The target is a DUF4406 domain-containing protein from Treponema peruense.

Target sequence: MIDYALAYLVERASEKRKKTVYISGQITGLDEGEYKALFNKAEDVLRQFGYEPVNPATLDETENTKNWSWHDYMKRDIKLICDCDYIYLLPNWRNSKGATFEYMIADALNIPCLNIQDVQEALG

Starting nanobody, numbered sequentially along its chain: QVQLVESGGGLVQAGGSLRLSCAASGFTFSTDMMAWYRQAPGKEREWVAAIGADGSVAKYADSVKGRFTISRDNAKNTVYLQMNSLKPEDTAVYYCYVLYREKYWGQGTQVTVSA

Backbone model:
Amino acid sequence: MIDYALAYLVERASEKRKKTVYISGQITGLDEGEYKALFNKAEDVLRQFGYEPVNPATLDETENTKNWSWHDYMKRDIKLICDCDYIYLLPNWRNSKGATFEYMIADALNIPCLNIQDVQEALG
Amino acid sequence: QVQLVESGGGLVQAGGSLRLSCAASGFTFSTDMMAWYRQAPGKEREWVAAIGADGSVAKYADSVKGRFTISRDNAKNTVYLQMNSLKPEDTAVYYCYVLYREKYWGQGTQVTVSA
Repeated sequence: MIDYALAYLVERASEKRKKTVYISGQITGLDEGEYKALFNKAEDVLRQFGYEPVNPATLDETENTKNWSWHDYMKRDIKLICDCDYIYLLPNWRNSKGATFEYMIADALNIPCLNIQDVQEALG
Repeated sequence: QVQLVESGGGLVQAGGSLRLSCAASGFTFSTDMMAWYRQAPGKEREWVAAIGADGSVAKYADSVKGRFTISRDNAKNTVYLQMNSLKPEDTAVYYCYVLYREKYWGQGTQVTVSA
């Protein structure tokens, strides 16, 4: 049984956690070095600003994705989006079928887009 | 309810200084980055500066780099913009901004820099 003091402390801790940000952008049509550089730059900037980035481009390095279809990636990524506080769209996102779907899903779920970082200087 | 209230604007001669303040309430201030934007007459609102959640990282638009300093005091729920070496081109309404579940803007404070 949680008393009122404990419930207050749990709520206070939850309010102070780092906000999570899913990084969305073009992968198909770019070579591996190119898209990883863009995703990793966004990750570094988000972390510097005090967020907890969720970078799908690096998750493939730690998962056995050898036989994954595009749909397997999308299912994994949709689950990640559902648990994030924000989505961040790389500037090239409109060139990507996957990023476009991710934006539409985030919008439908009222997961706001954190796009301060795409002003001229931050992400170029 | 999230509220952002700017203050500290005014009329200043070129080369002068102003310090803007933004008092924030209704959210957990320390978990999100904050930013300043500005809008000159007939122009689109443009980003000026951003500061990370704990205040340790700041980024600036090229047009203000070296002249403006963003800071925050998380104990007072306040973000600041120190504006030095002001130019007539800095004349604008300055807005405080946060994304906290949705976008919030302050009402703005007018900065006018005379030649």

Nothing here is measured in a lab: every structure and every effect is a computer prediction.

## Round 1

What happens when the binder takes D32P in CDR1 and L99F in CDR3?

Result: Predicted affinity falls sharply, and the starting design remains the reference. There, binder D32 forms a salt bridge with target K19 and a hydrogen bond to target Y86, while binder L99 rests against target Y86, P112 and L114. Proline cannot supply those polar contacts, and phenylalanine may crowd its neighbours. The variant has no reliable pose, and either substitution could be responsible.

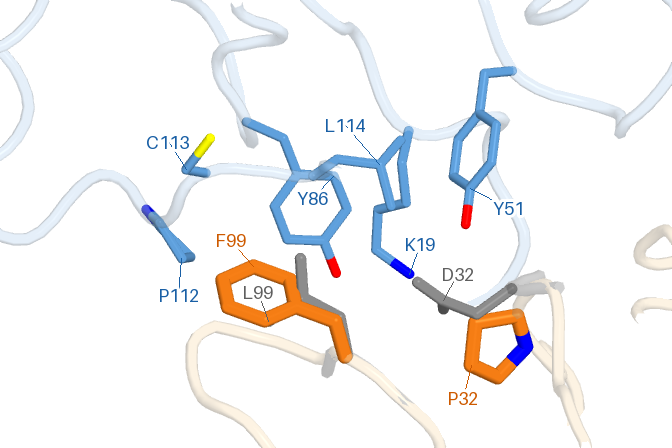
D32P and L99F are overlaid on the earlier pose near target K19, Y86 and L114, with old side chains gray, new ones orange and target residues blue. The close-ups each come from a single predicted structure, whose polar contacts are dashed; only those that persist from model to model count as bonds in the text.

## Round 2

How does the binder respond to M33V alone, in CDR1?

Result: There is a large fall in predicted affinity. Binder M33 lies against target F49, Y51 and I116, and its backbone hydrogen-bonds to that tyrosine. With valine, the binder cannot be placed confidently. A short, branched side chain probably lacks the reach to cover this hydrophobic patch, and methionine stays.

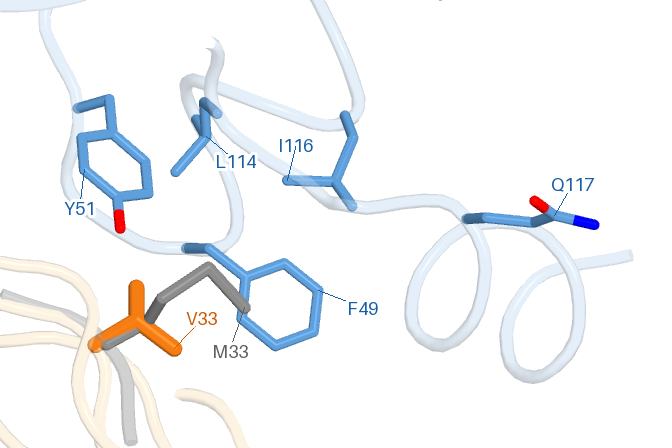
M33V is shown with target F49, Y51 and I116.

## Round 3

What if D32P is paired with G52R in CDR2?

Result: Predicted affinity falls far below the reference. Proline again removes the charge that pairs with target K19. Binder G52 only grazes target F49, but there may be little room there for a long, charged arginine. No dependable pose emerges to separate these explanations.

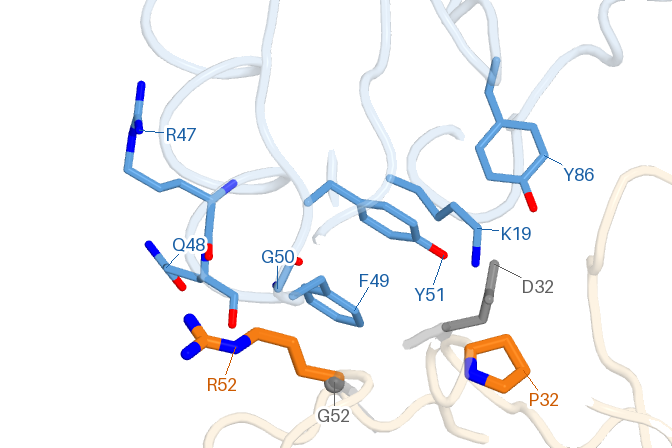
D32P and G52R are laid onto the earlier pose beside target K19, F49 and Y86.

## Round 4

What do two aromatic substitutions in CDR2, G52W and V57H, do?

Result: The pair brings a steep fall in predicted affinity. In the reference, binder V57 sits against target Q48 and F49, with binder G52 close to the same phenylalanine. Two added rings may keep the loop from settling onto this surface, though the variant's placement is too uncertain to show it.

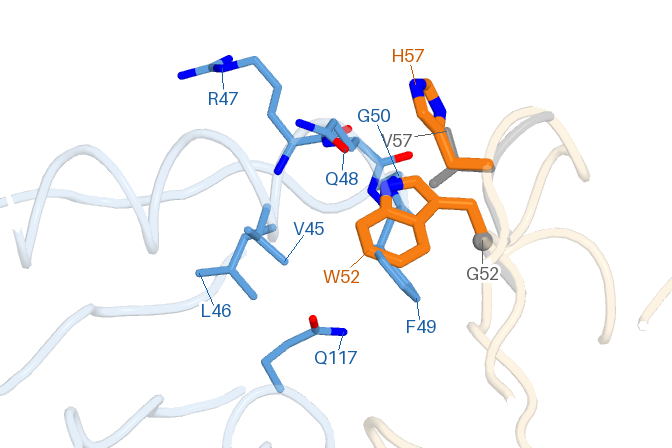
G52W and V57H appear on the earlier pose with target Q48, F49 and G50.

## Round 5

Does A53T, also in CDR2, make a difference?

Result: Predicted affinity rises, and this variant becomes the reference. Binder A53 shares a backbone-to-backbone hydrogen bond with target F49. Threonine preserves that bond and adds a contact with target G50. Glycine leaves its backbone exposed, so a modestly larger side chain can plausibly fill the space beside it.

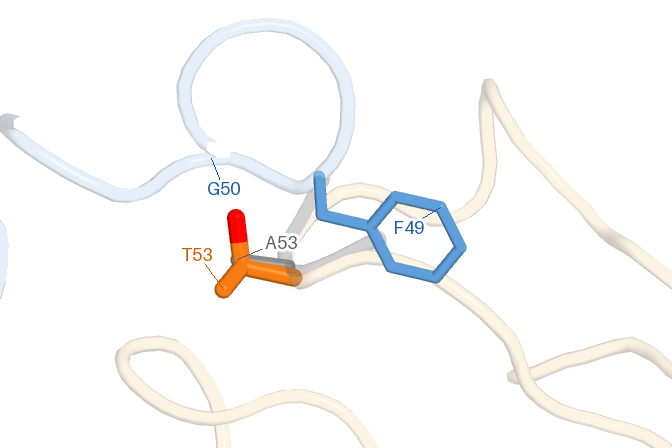
A53T is shown next to target F49 and G50.

## Round 6

What follows from D32Y in CDR1 together with Y100T in CDR3?

Result: Predicted affinity rises sharply, and both substitutions enter the reference. Binder position 32 gives up its salt bridge and hydrogen bond, and the new tyrosine lies against the same target residues, K19 and Y86. Binder position 100 makes only glancing contact before and after. Elsewhere, binder T31 loses its hydrogen bond to target K19, while binder R101 gains one to the backbone of target N110.

A ring covering lysine's hydrocarbon stem and another aromatic ring may be worth more than a salt bridge that competes with water. However, the smaller T100 could also help CDR3 settle, so neither substitution can take sole credit.

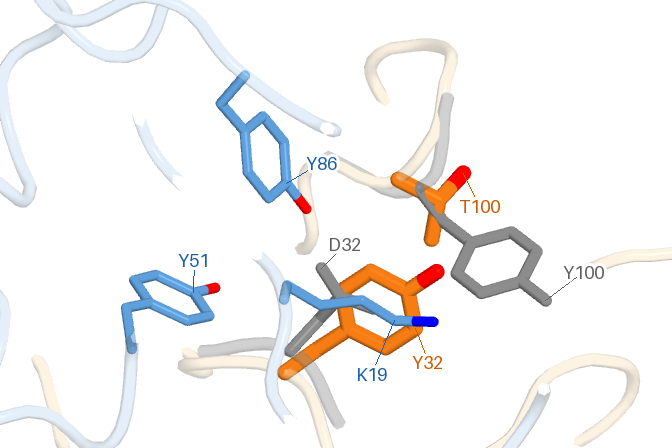
D32Y and Y100T are shown with target K19, Y51 and Y86.

## Round 7

How does the design fare with Y32I in CDR1 and I51F in CDR2?

Result: Its predicted affinity falls a long way. Isoleucine removes the ring that covers target K19 and Y86. Binder I51 only brushes target F49, so a phenylalanine there might instead disturb the nanobody's own packing. Without a trustworthy pose, both ideas remain tentative.

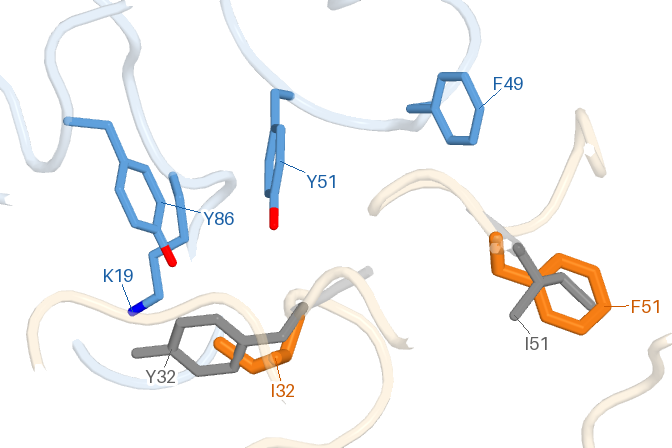
Y32I and I51F are overlaid on the earlier pose near target K19, F49 and Y86.

## Round 8

What is the effect of combining L99F and K103D within CDR3?

Result: A large fall in predicted affinity follows, and the pose becomes uncertain. Binder L99 fits against target Y86, P112 and L114, whereas binder K103 has no lasting contact. Both variants containing L99F fare poorly, which suggests that a rigid ring is awkward here, but the charge reversal may also contribute.

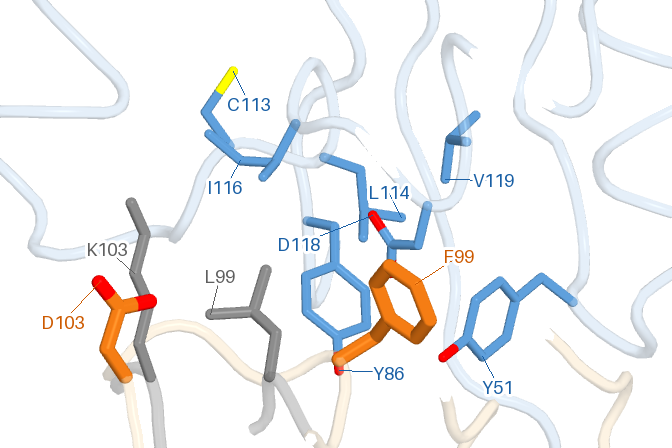
L99F and K103D are laid onto the earlier pose with target Y86, L114 and D118.

## Round 9

What happens with a smaller side chain at the same CDR3 site, L99V?

Result: Predicted affinity falls, so leucine stays for now. Binder V99 retains the backbone hydrogen bond and packing with target Y86 but no longer reaches target P112 or L114. Binder T31 also loses contact with target K19. Valine appears too short to cover the hydrophobic surface available.

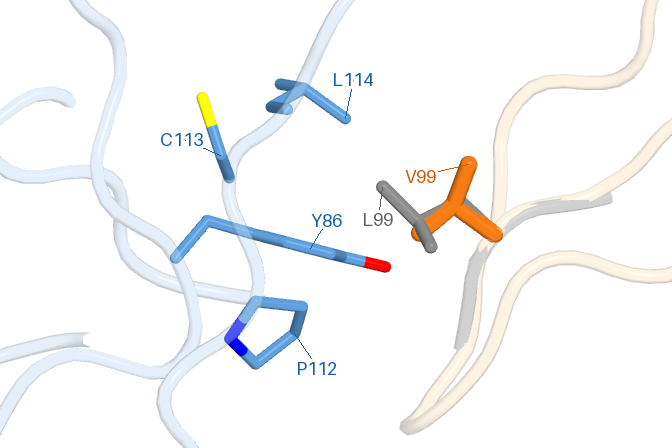
L99V is shown beside target Y86, P112 and L114.

## Round 10

What if Y32D restores the original CDR1 residue while CDR2 takes I51L?

Result: Predicted affinity falls steeply. Binder D32 recovers its salt bridge with target K19 and hydrogen bond to target Y86, and binder L51 remains marginal to the interface. Binder T31, A50 and K103 gain contacts with target K19, F49 and N115, respectively, while binder W47 and L99 lose theirs with target Q117 and P112.

Regaining polar bonds is evidently not enough. The outcome fits a preference for tyrosine at position 32, although I51L prevents a clean comparison.

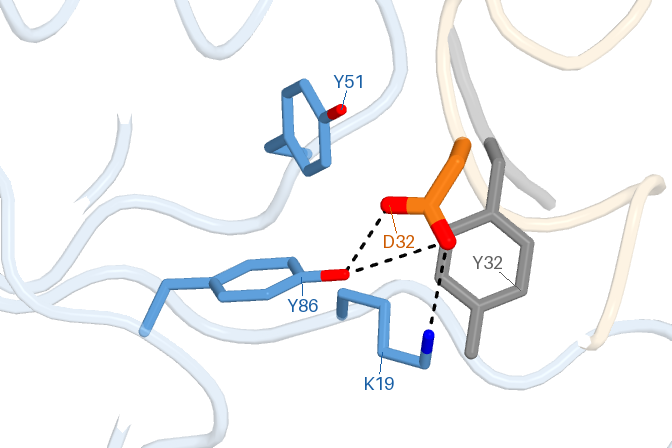
Y32D is shown with target K19, Y51 and Y86.

## Round 11

Does exchanging one positive residue for another, R101K in CDR3, matter?

Result: Predicted affinity is essentially unchanged, and the reference keeps arginine. Both residues hydrogen-bond to the backbone of target N110. In this pose, either long, positively charged donor seems able to do the job.

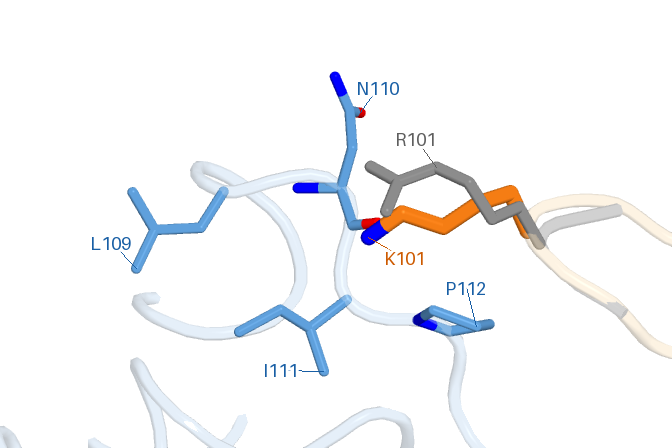
R101K appears alongside target N110 and P112.

## Round 12

How do I51L in CDR2 and K103D in CDR3 behave together?

Result: They produce a large fall in predicted affinity, with no reliable pose. The contacts do not explain it, since binder I51 hardly meets target F49 and binder K103 has no steady partner. Each substitution also appears in an earlier unfavorable pair, but neither is tested alone.

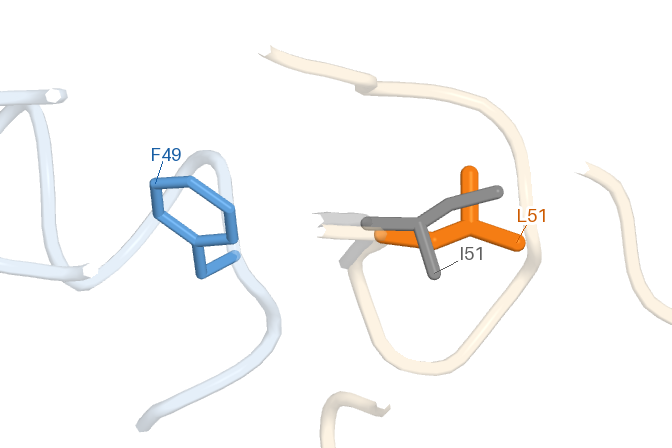
I51L is shown near target F49.

## Round 13

What does T31W do in CDR1?

Result: Predicted affinity falls sharply. Binder T31 nestles against target K16 and K19, and the tryptophan variant cannot be positioned with confidence. The large indole probably does not fit where threonine does, even though the neighbouring binder position accepts a ring.

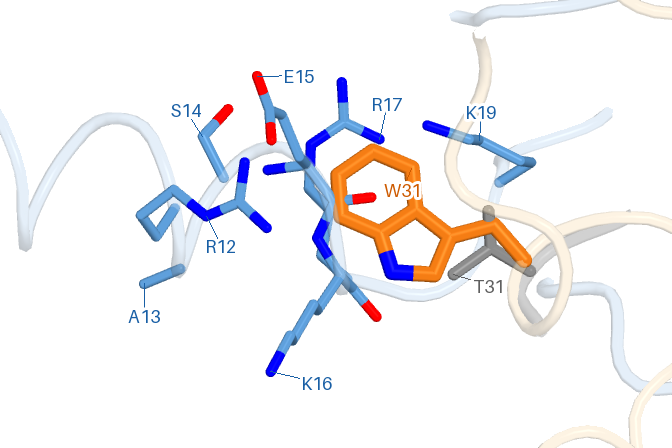
T31W is overlaid on the earlier pose beside target E15, K16 and K19.

## Round 14

What about tryptophan at two other sites, T28W in CDR1 and Y97W in CDR3?

Result: The fall in predicted affinity is large. The pose shifts, and binder position 28 moves from target K16 to E15, while position 97 still only skims target D118. Binder M33 loses its backbone hydrogen bond to target Y51, and binder T31 and framework W47 lose contact with target K16 and Q117, respectively. Added bulk at either site may push the binder away from these contacts.

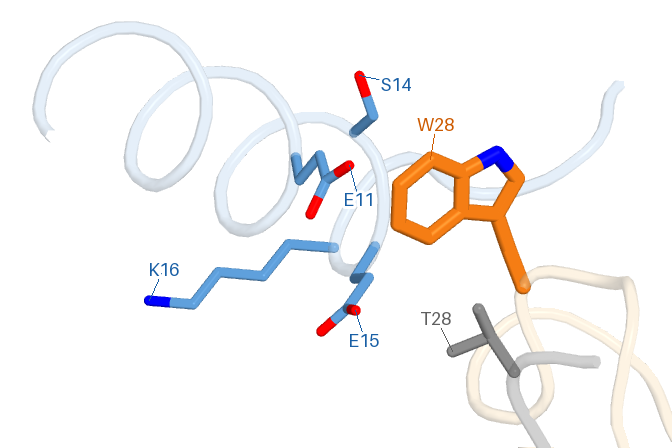
T28W is shown with target E15 and K16.

## Round 15

What comes of A35L in CDR1 combined with R101G in CDR3?

Result: Predicted affinity falls. Binder position 35 has no persistent target contact with either side chain. At binder position 101, glycine loses the hydrogen bond to target N110 and only grazes target P112. That loss is a plausible cause, though leucine could also alter packing within the nanobody.

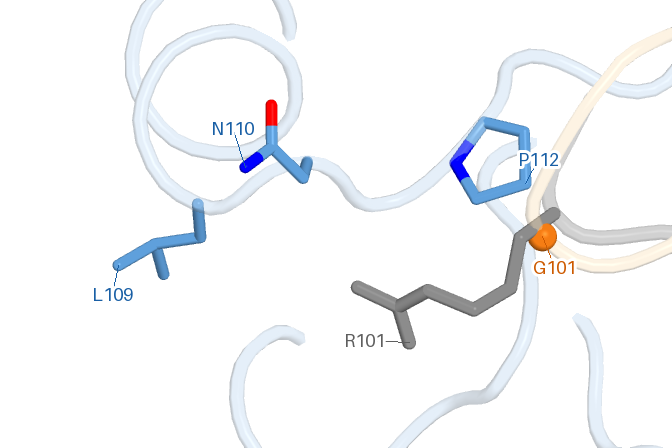
R101G is shown near target N110 and P112.

## Round 16

How does the binder respond to Y97G and L99M, both in CDR3?

Result: Predicted affinity rises, and the pair joins the reference. Binder position 97 loses its faint contact with target D118, and the pose shifts. Where binder L99 meets target Y86, P112 and L114, M99 instead lies against target I116 and V119 and forms a backbone-to-backbone hydrogen bond with target N115.

Binder T31 gains backbone hydrogen bonds to target Y51 and Y86, plus a side-chain bond to the latter. In exchange, binder T31, Y32 and W47 lose contact with target K16, K19 and Q117, respectively. Removing a ring may make room for flexible methionine to find a new seat, but the two contributions cannot be separated.

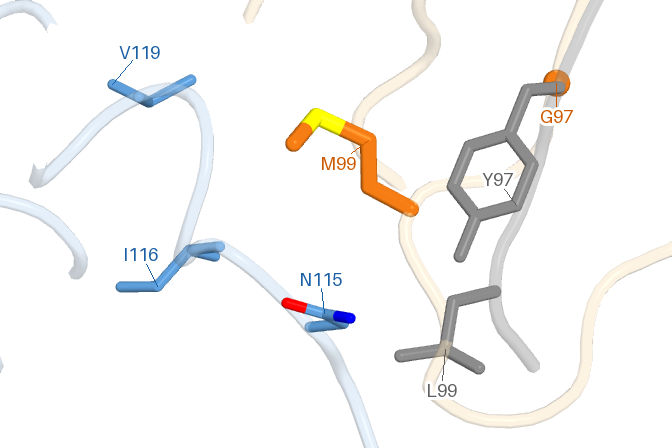
Y97G and L99M are shown with target N115, I116 and V119, the old binder laid onto the new pose.

## Round 17

What does one extra carbon, V57L in CDR2, change?

Result: Predicted affinity falls far below the reference, and no confident placement remains. Binder V57 rests on target F49. Leucine is also hydrophobic but is longer and branches differently, so shape is the likely problem. A tight space would also fit the outcome of the pair containing V57H.

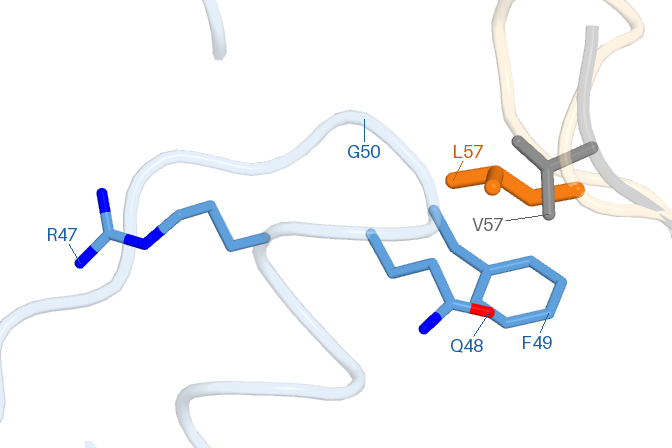
V57L is laid onto the earlier pose near target Q48 and F49.

## Round 18

What happens when adjacent CDR1 residues take Y32P and M33Y?

Result: There is a steep fall in predicted affinity. In the reference, binder Y32 contacts target Y86 and L114, while binder M33 lies against target F49 and Y51 and bonds to the latter through its backbone. Proline may distort this stretch, and tyrosine may not fit methionine's space. The variant's pose is too doubtful to tell.

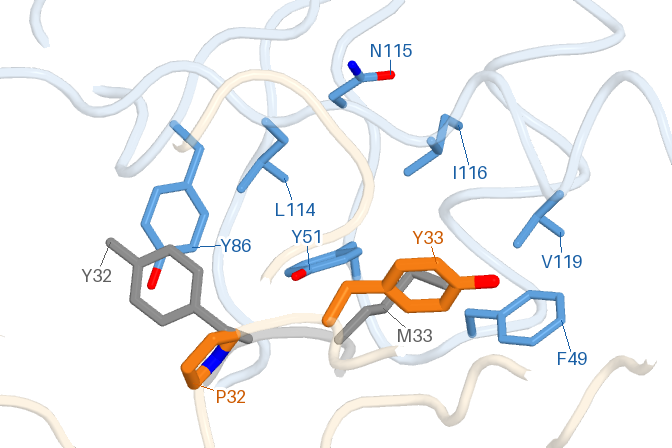
Y32P and M33Y appear on the earlier pose with target F49, Y51, Y86 and L114.

## Round 19

What is the effect of two leucines, A58L in CDR2 and T100L in CDR3?

Result: Predicted affinity falls sharply, leaving no dependable pose. Binder A58 only brushes target F49, and binder T100 lightly touches target C113, L114 and N115. Such slight contacts do not explain the size of the fall, although larger side chains might reshape either loop.

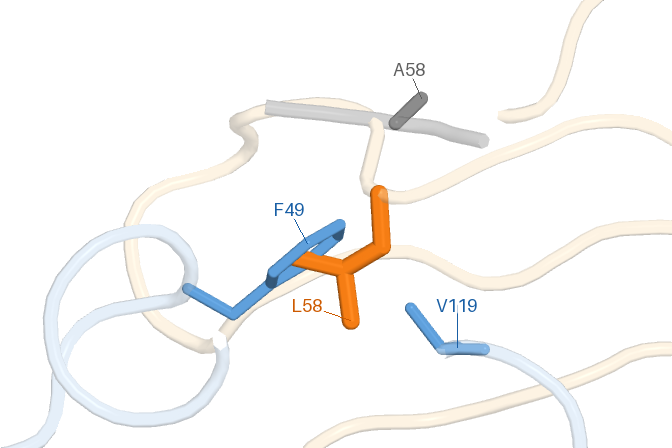
A58L and T100L's companion view of the earlier pose is limited to A58L, overlaid near target F49 and V119.

## What this target wants from a binder

The best design overall comes from round 16 and carries D32Y, A53T, Y97G, L99M and Y100T. Its modelled interface is confident, and its predicted affinity is far above that of the starting design.

Final sequence: QVQLVESGGGLVQAGGSLRLSCAASGFTFSTYMMAWYRQAPGKEREWVAAIGTDGSVAKYADSVKGRFTISRDNAKNTVYLQMNSLKPEDTAVYYCGVMTREKYWGQGTQVTVSA

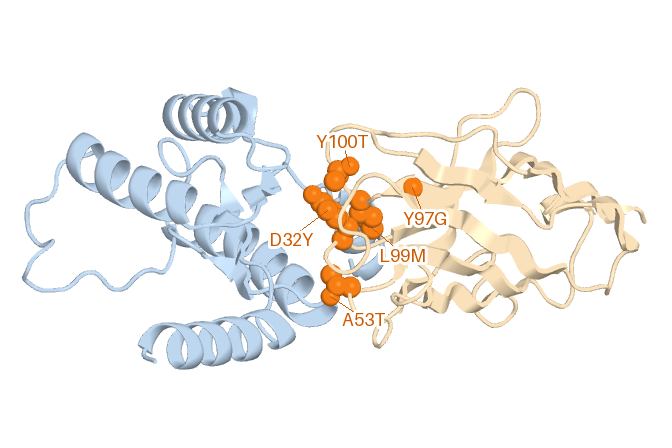
The final complex has the target in pale blue and the binder in pale orange, with side chains that differ from the start as orange spheres.

The predictions favor close-fitting side chains around target F49 and Y51: flexible methionine at binder position 33, threonine at 53 and compact valine at 57. Beside target Y86, they favor a small hydrogen-bonding threonine at binder position 31 and, on evidence from paired substitutions, tyrosine at 32.

In CDR3, the favored arrangement puts a long, flexible hydrophobic residue at 99 against target I116 and V119, accompanied by small residues at 97 and 100. Binder M99 and R101 pair their backbones with target N115 and C113. That arginine also lies against target L89, W93 and Y103, despite the like charge of target R94 nearby. Binder W47 extends the interface over target D118, V119 and A122, and binder K59 over target F49, A122 and L123, though neither position is varied.

The predictions disfavor tryptophan at binder position 31, valine at 33 or 99, and leucine at 57. With less certainty, because they occur only in pairs, they also argue against proline at 32, replacements at 51, bulk at 52, phenylalanine at 99 and aspartate at 103.